Biochemist: This site on a bacterial CopG family transcriptional regulator mixes hydrophobic side chains with charges and exposed backbone, across helices, strands and a loop. How does a nanobody cover the greasy parts while giving the polar groups partners?

The target sequence: MEKRIGTALILIESKESVHILNDIISKHSVIIIGRQGLPRGNGQSIISLVLEGTTDEIGSLTGQLGRLKGLQVKSVVLKNKKNDENY

The starting nanobody: EVQLLESGGGEVQPGGSLRLSCAASGFTLSSYGNSWYRQAPGKQREWVSTIFRRGWADYAESVKGRFTISRDNAKNTLYLQMSSLRAEDTAVYYCATTTSSSSDGKPKFPMYWGQGTLVTVKP

Co-folded model of the target and the binder:
């Protein structure tokens, strides 16, 4: 099971699911390596997540968020090329 | 075996401060996301704060600006510094760590919980 780098972009359009969103993020915090939150106006806000996990793990997070009312979620997963990672 | 042990709870006056600790054994806290939750009598357990692997933190709206989560990696200990305490902060506080595993090709995110420590804010 190969770990990948990914991102999730979340637009919060209303606050009705924010408590559930925070709980889902907390439960997946092991695969979250970066987070940025930005206000957008009109009661909206943006969350950007940088993720490190398998595609199934990332899909678990984004799938659960995608079921919530009042937000949109899109994600991208990069191809993992082990020779290009200098750690 | 994985263990999380909270301490530092007690009684405090409104407006006071208290520091909770959660000592971890059997695993390295900084390899995972670590959280505080709380449960007031008769209410559901609610999320308070999370510190992510790289040290960023996030907070429930009700505690922003009053609580600070932190982690001492050398001591493998999670902290919650609580300030400006109010009666509604009275609860049993739990530390938790979320890990990952796979079962039948399906990811799981099991959470490990401490036993809890009681915080009481008195008038």
């Amino acid at each position: 099971m190969e770990k990948r780098i990914g991102t999730a972009l979340i637009l919060i359009e209303s606050k009705e699911s924010v408590h559930i969103l925070n709980d889902i993020i907390s439960k997946h915090s092991v695969i979250i390596i970066g987070r940025q939150g930005l206000p957008r106006g009109n009661g909206q806000s943006i969350i950007s997540l940088v993720l490190e996990g398998t595609t199934d793990e990332i899909g678990s997070l984004t799938g659960q968020l995608g079921r919530l009312k009042g937000l949109q979620v899109k994600s991208v997963v990069l191809k993992n090329k082990k020779n290009d990672e200098n750690y | 075996e994985v263990q999380l042990l909270e301490s530092g709870g007690g009684e405090v006056q409104p407006g006071g401060s208290l520091r909770l600790s959660c000592a971890a054994s059997g695993f390295t806290l900084s390899s995972y996301g670590n959280s505080w939750y709380r449960q007031a009598p008769g209410k559901q357990r609610e999320w308070v704060s999370t510190i992510f692997r790289r040290g960023w933190a996030d907070y429930a709206e009700s505690v922003k600006g009053r609580f600070t989560i932190s982690r001492d990696n050398a001591k493998n200990t999670l902290y919650l510094q609580m300030s400006s305490l109010r009666a509604e902060d009275t609860a049993v506080y739990y530390c938790a760590t979320t890990t990952s595993s796979s079962s039948d090709g399906k990811p799981k995110f099991p959470m490990y919980w401490g036993q809890g420590t009681l915080v009481t804010v008195k008038p």

Structural biologist: We can compare candidates with the running best, initially that nanobody. All structures and binding changes here are computed, and none is confirmed by measurement. Numbering is sequential along each chain, without an antibody scheme, and substitutions are always in the binder.

Biochemist: How would you characterise the impact of T98->S + S100->V on the bound state?

Structural biologist: It is predicted to be greatly destabilised. In CDR3, T98 hydrogen-bonds to the target's S26 backbone and rests against K27, while binder S100 hydrogen-bonds to target E57. Valine cannot make that bond, but no reliable pose emerges to show which change matters.

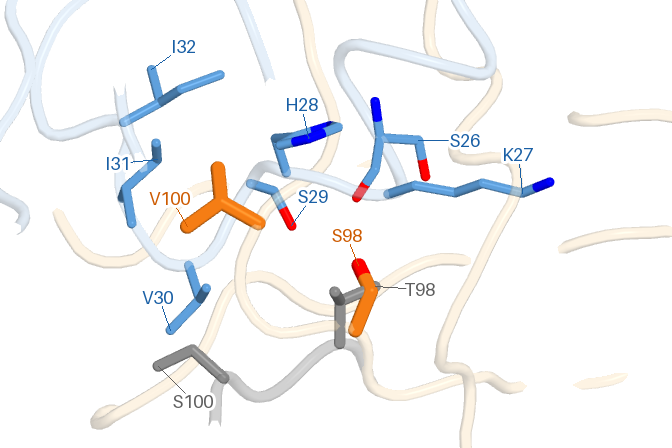
T98->S + S100->V overlaid on the starting pose near target S26, K27 and V30, with old side chains gray, new ones orange and target residues blue. In every panel, a dashed line is a polar contact in that particular model; the text counts only contacts that most of the models share.

Biochemist: Is the S31->Y + F109->Y variant going to bind the target worse?

Structural biologist: Yes, far worse in the prediction. S31 in CDR1 only grazes target V30, whereas F109 in CDR3 lies against target H28, V30, I31 and E57. Either tyrosine might crowd the interface, though the candidate's placement is too uncertain to tell.

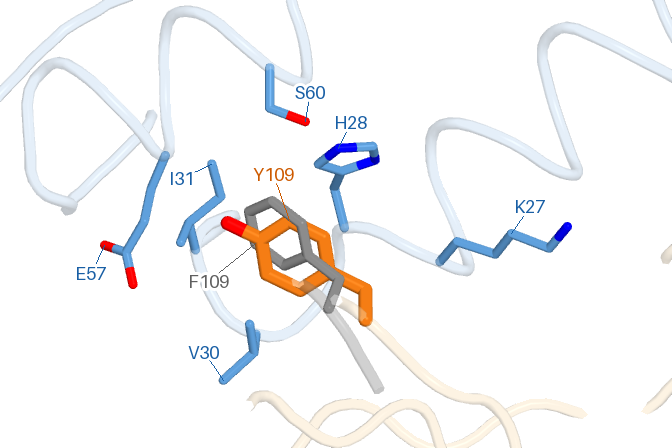
F109->Y beside target H28, V30, I31 and E57.

Biochemist: Might W56->F + F109->Q be expected to bind more poorly?

Structural biologist: No; predicted binding is similar. In CDR2, W56 covers target I33 and G34, and phenylalanine also reaches I32 and R35. Binder Q109 meets target K27 and H28 but leaves V30, I31 and E57, and binder R53 nears the like-charged target K3. Gains and losses may cancel.

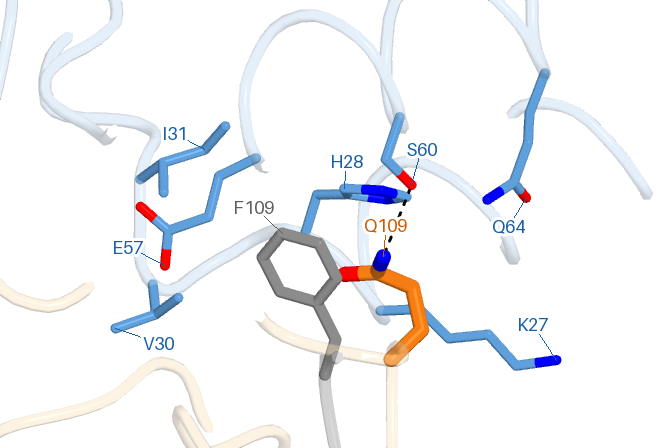
F109->Q with target K27, H28, V30 and I31.

Biochemist: Would R53->K + P107->Q bind any differently from the running best?

Structural biologist: No, essentially no differently, as modelled. At CDR2 position 53, lysine keeps the hydrogen bond to the target's V30 backbone, but loses the E52 salt bridge and approaches K3. Binder Q107 rests on target D56 and E57 as proline does, and binder W56 gains contact with target I32.

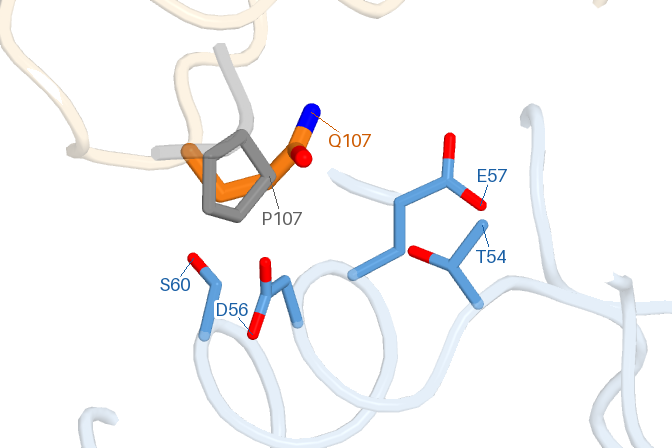
P107->Q beside target D56 and E57.

Biochemist: How does F52->L + S102->E look for binding?

Structural biologist: Poor; predicted binding deteriorates sharply, with no dependable pose. F52 in CDR2 sits against target I25, S29 and I32, while S102 in CDR3 has no steady partner. Losing the aromatic ring is a plausible cause, though the added charge could contribute.

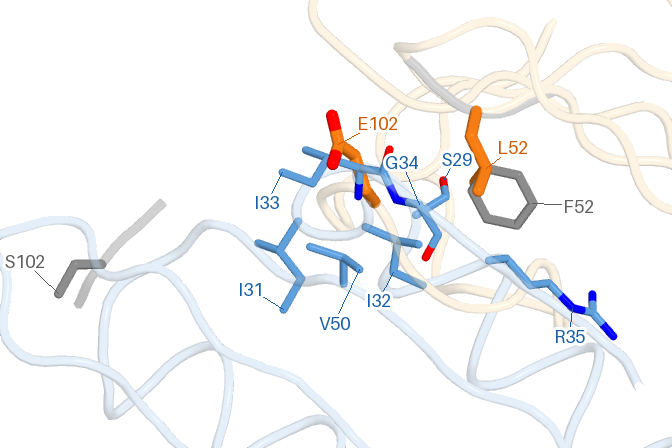
F52->L + S102->E overlaid on the starting pose near target S29, I32 and I33.

Biochemist: What does D58->G + G105->L do to the bound state?

Structural biologist: It is computed to be strongly destabilised. Glycine removes the salt bridge from CDR2's D58 to target R35, and leucine adds bulk where CDR3 just brushes target D56. Either could hurt, and the resulting geometry is unclear.

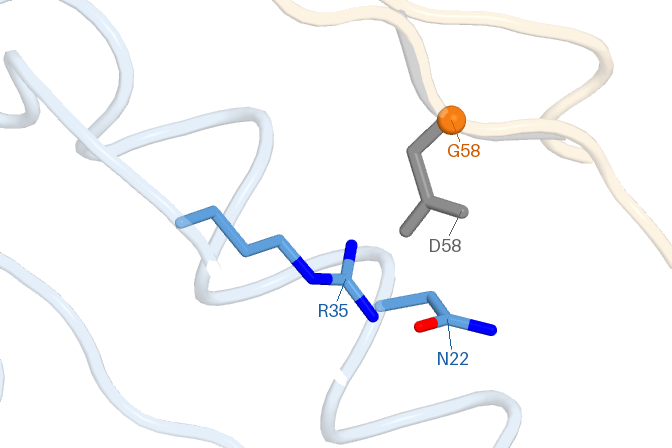
D58->G overlaid on the starting pose near target N22 and R35.

Biochemist: Is T98->W + G105->Y going to bind worse?

Structural biologist: Yes, much worse, by prediction. Tryptophan lacks the hydroxyl that T98 offers the target's S26 backbone, and both changes put large rings in place of small residues. Crowding seems plausible, but there is no trustworthy pose to inspect.

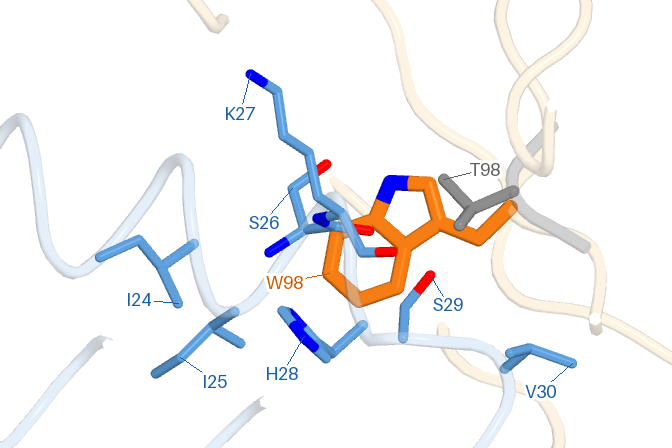
T98->W overlaid on the starting pose near target S26, K27 and S29.

Biochemist: Might S31->F + F109->Q bind more poorly?

Structural biologist: Yes, poorer binding is expected, and the pose is unresolved. Q109 is tolerated alongside F56, so either a ring at binder position 31 fits badly near target V30, or glutamine needs that earlier partner to offset the lost aromatic contacts.

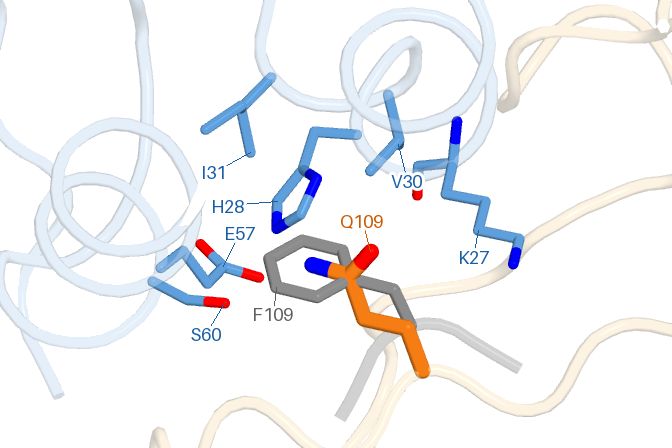
F109->Q near target H28, V30, I31 and E57.

Biochemist: Would T98->E + P107->N leave binding any different?

Structural biologist: Yes, it is predicted to be far weaker, with no settled pose. Binder position 107, beside target D56 and E57, accepts glutamine in another candidate, so I suspect E98. Glutamate is longer than threonine and cannot donate a hydrogen bond to a backbone carbonyl.

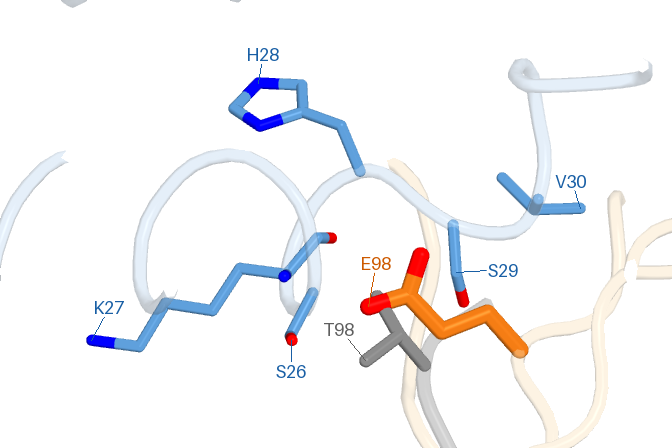
T98->E beside target S26, K27 and S29.

Biochemist: How does R54->Y + P107->S look?

Structural biologist: Unremarkable, with predicted binding about unchanged. R54 in CDR2 hardly reaches target I33, whereas tyrosine lies against it and hydrogen-bonds to E52. However, binder S107 gives up proline's contacts with target D56 and E57, and binder R53 approaches target K3, possibly offsetting the gain.

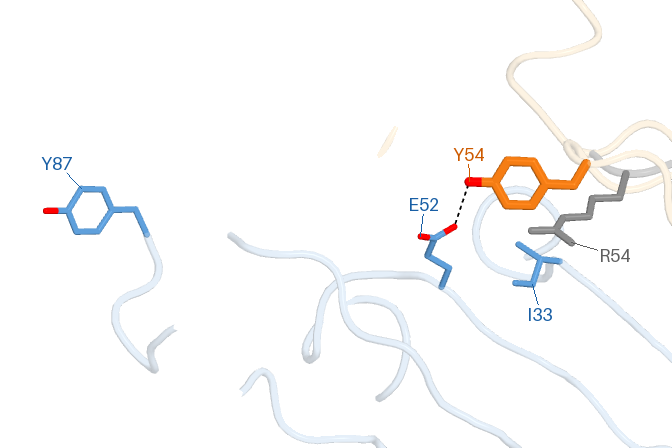
R54->Y with target I33, E52 and Y87.

Biochemist: How would you characterise the impact of R53->K + R54->Y?

Structural biologist: The modelled bound state is stabilised, making this the running best. Y54 contacts target I33 and hydrogen-bonds to E52, a pairing that suits a ring with a hydroxyl. Binder K53 keeps the salt bridge to target E52 and meets I33, though it loses the V30 backbone bond and nears K3. Binder F52 also gains target I33, while binder Y37 and F109 lose target D23 and I31, respectively. Better coverage of I33 may explain the improvement.

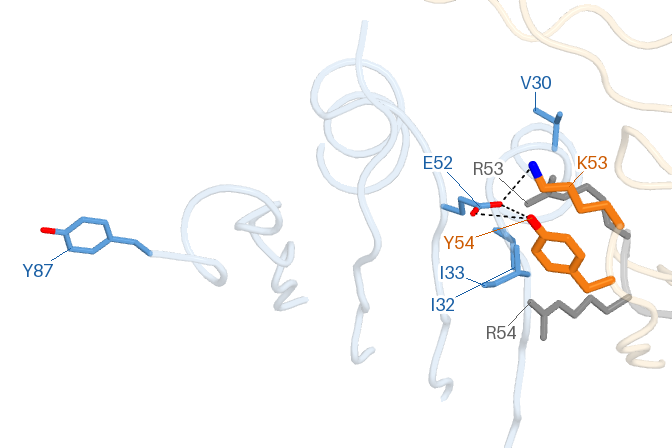
R53->K + R54->Y near target V30, I33 and E52.

Biochemist: Is G33->I + T98->I going to bind worse than that?

Structural biologist: Yes, predicted binding is far worse, and no convincing complex forms. G33 in CDR1 skims target S29 and V30, where isoleucine may not fit. Binder I98 also forfeits the hydrogen bond to the target's S26 backbone.

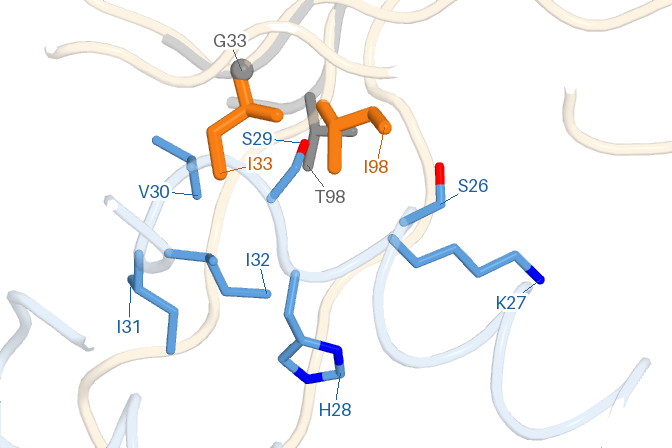
G33->I + T98->I overlaid on the running best's pose near target S26, S29 and V30.

Biochemist: Might K53->R + T98->S be expected to bind more poorly?

Structural biologist: No; it is predicted to bind better and becomes the running best, retaining Y54. R53 regains the target's V30 backbone and keeps the E52 salt bridge. Binder S98 trades the bond to target S26 for backbone bonds to K27, S29 and V30. Binder Y37 recovers target D23, and binder F109 adds target K27 and I31. Serine is therefore acceptable here, which casts suspicion on its earlier partner, S100->V, although the backgrounds differ.

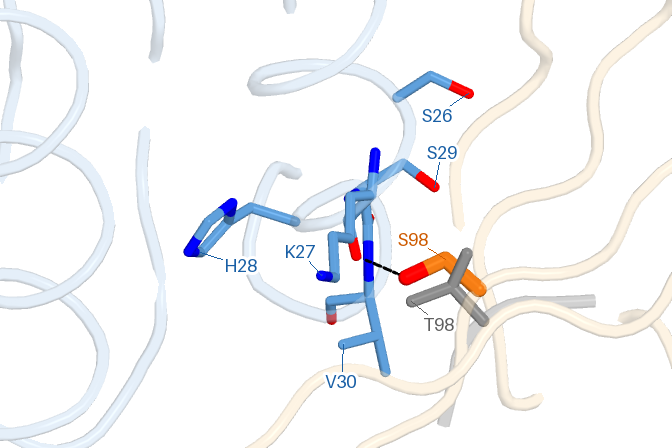
T98->S with target S26, K27, S29 and V30.

Biochemist: Would F52->M + W56->A bind any differently?

Structural biologist: Yes, far more weakly in the prediction, without a credible pose. F52 now spans target S29 and I32 through R35, while binder W56 covers target G34 and R35 and hydrogen-bonds to the latter's backbone. Flat rings suit a strand left open by glycine, and these replacements probably cover it poorly.

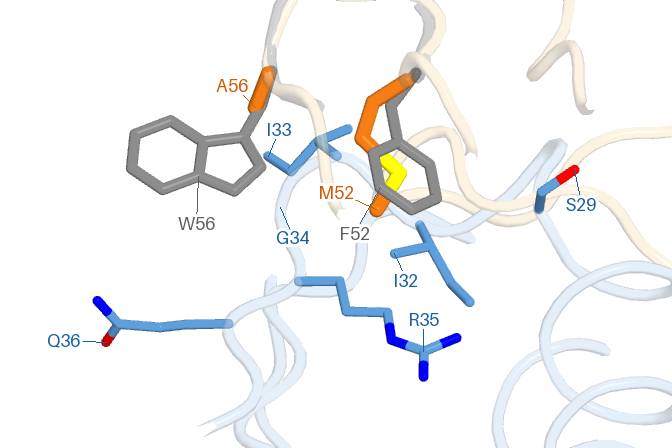
F52->M + W56->A overlaid on the running best's pose near target I33, G34 and R35.

Biochemist: How does S98->G + P110->L look for binding?

Structural biologist: Promising: predicted binding improves, and both substitutions join the running best. G98 surrenders serine's hydrogen bonds, and L110 in CDR3 only grazes target K27, where proline has no steady contact. Elsewhere, the binder's G33 backbone bonds to target S29 and binder Y37 to the target's N22 backbone, while binder S35 loses its bond to target S26. The interface may settle differently, but the substituted residues' own contacts don't explain the gain.

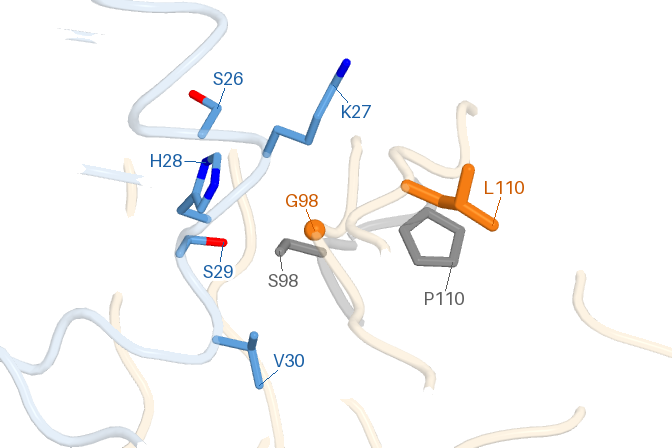
S98->G + P110->L near target S26, K27, S29 and V30.

Biochemist: What is the impact of S100->V + M111->L on the bound state?

Structural biologist: It is predicted to be destabilised. S100 lightly touches target V30 and E57, and valine settles against V30. Binder L111 keeps methionine's contacts with target S26 and K27, but binder W56 loses its packing against target R35. Both candidates containing V100 fare worse, though neither isolates it.

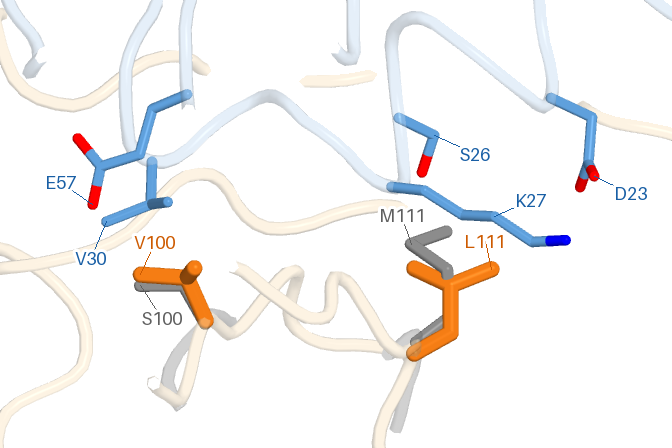
S100->V + M111->L with target S26, K27, V30 and E57.

Biochemist: Is Y54->K + F109->R going to bind worse?

Structural biologist: Yes, far worse as computed, with no clear pose. Y54 engages target I33 and E52, and binder F109 nestles among target K27, H28, V30, I31, E57 and S60. Despite the nearby glutamates, flexible cations appear unable to replace both rings.

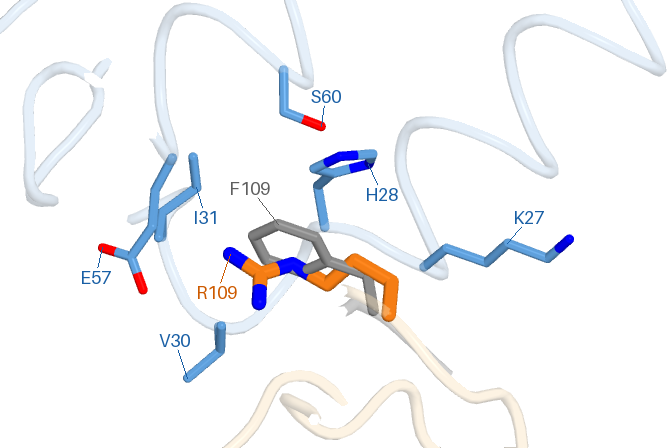
F109->R among target K27, H28, V30, I31 and E57.

Biochemist: Which design comes out best overall?

Structural biologist: The one carrying R54->Y + T98->G + P110->L relative to the start. Its predicted binding is far better, and its interface is modelled with confidence.

Its sequence: EVQLLESGGGEVQPGGSLRLSCAASGFTLSSYGNSWYRQAPGKQREWVSTIFRYGWADYAESVKGRFTISRDNAKNTLYLQMSSLRAEDTAVYYCATGTSSSSDGKPKFLMYWGQGTLVTVKP

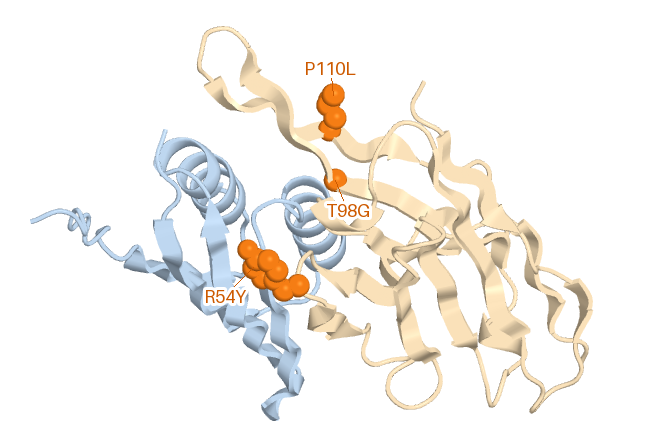
The whole final complex, with the target pale blue, the binder pale orange and side chains that differ from the start as orange spheres.

Biochemist: So what does this target want from a binder?

Structural biologist: The predictions favor aromatic cover with polar partners alongside. In CDR2, that means F52 and a ring at 56 over the target strand, Y54 against target I33 and E52, a cation at binder 53 for target E52, and binder D58 for target R35. In CDR3, F109 covers the patch around target V30 and I31, although glutamine passes in one pairing. Framework Y37 and W47, with binder M111, hold the target helix from N22 to K27.

They also favor small residues facing target S26 to V30: glycine at binder 33, glycine or serine at 98, and serine at 100. They argue against bulk at binder 31, 33, 98 or 105, valine at 100, and stripping away the aromatic rings. Since the substitutions come in pairs, each single-position preference remains an inference.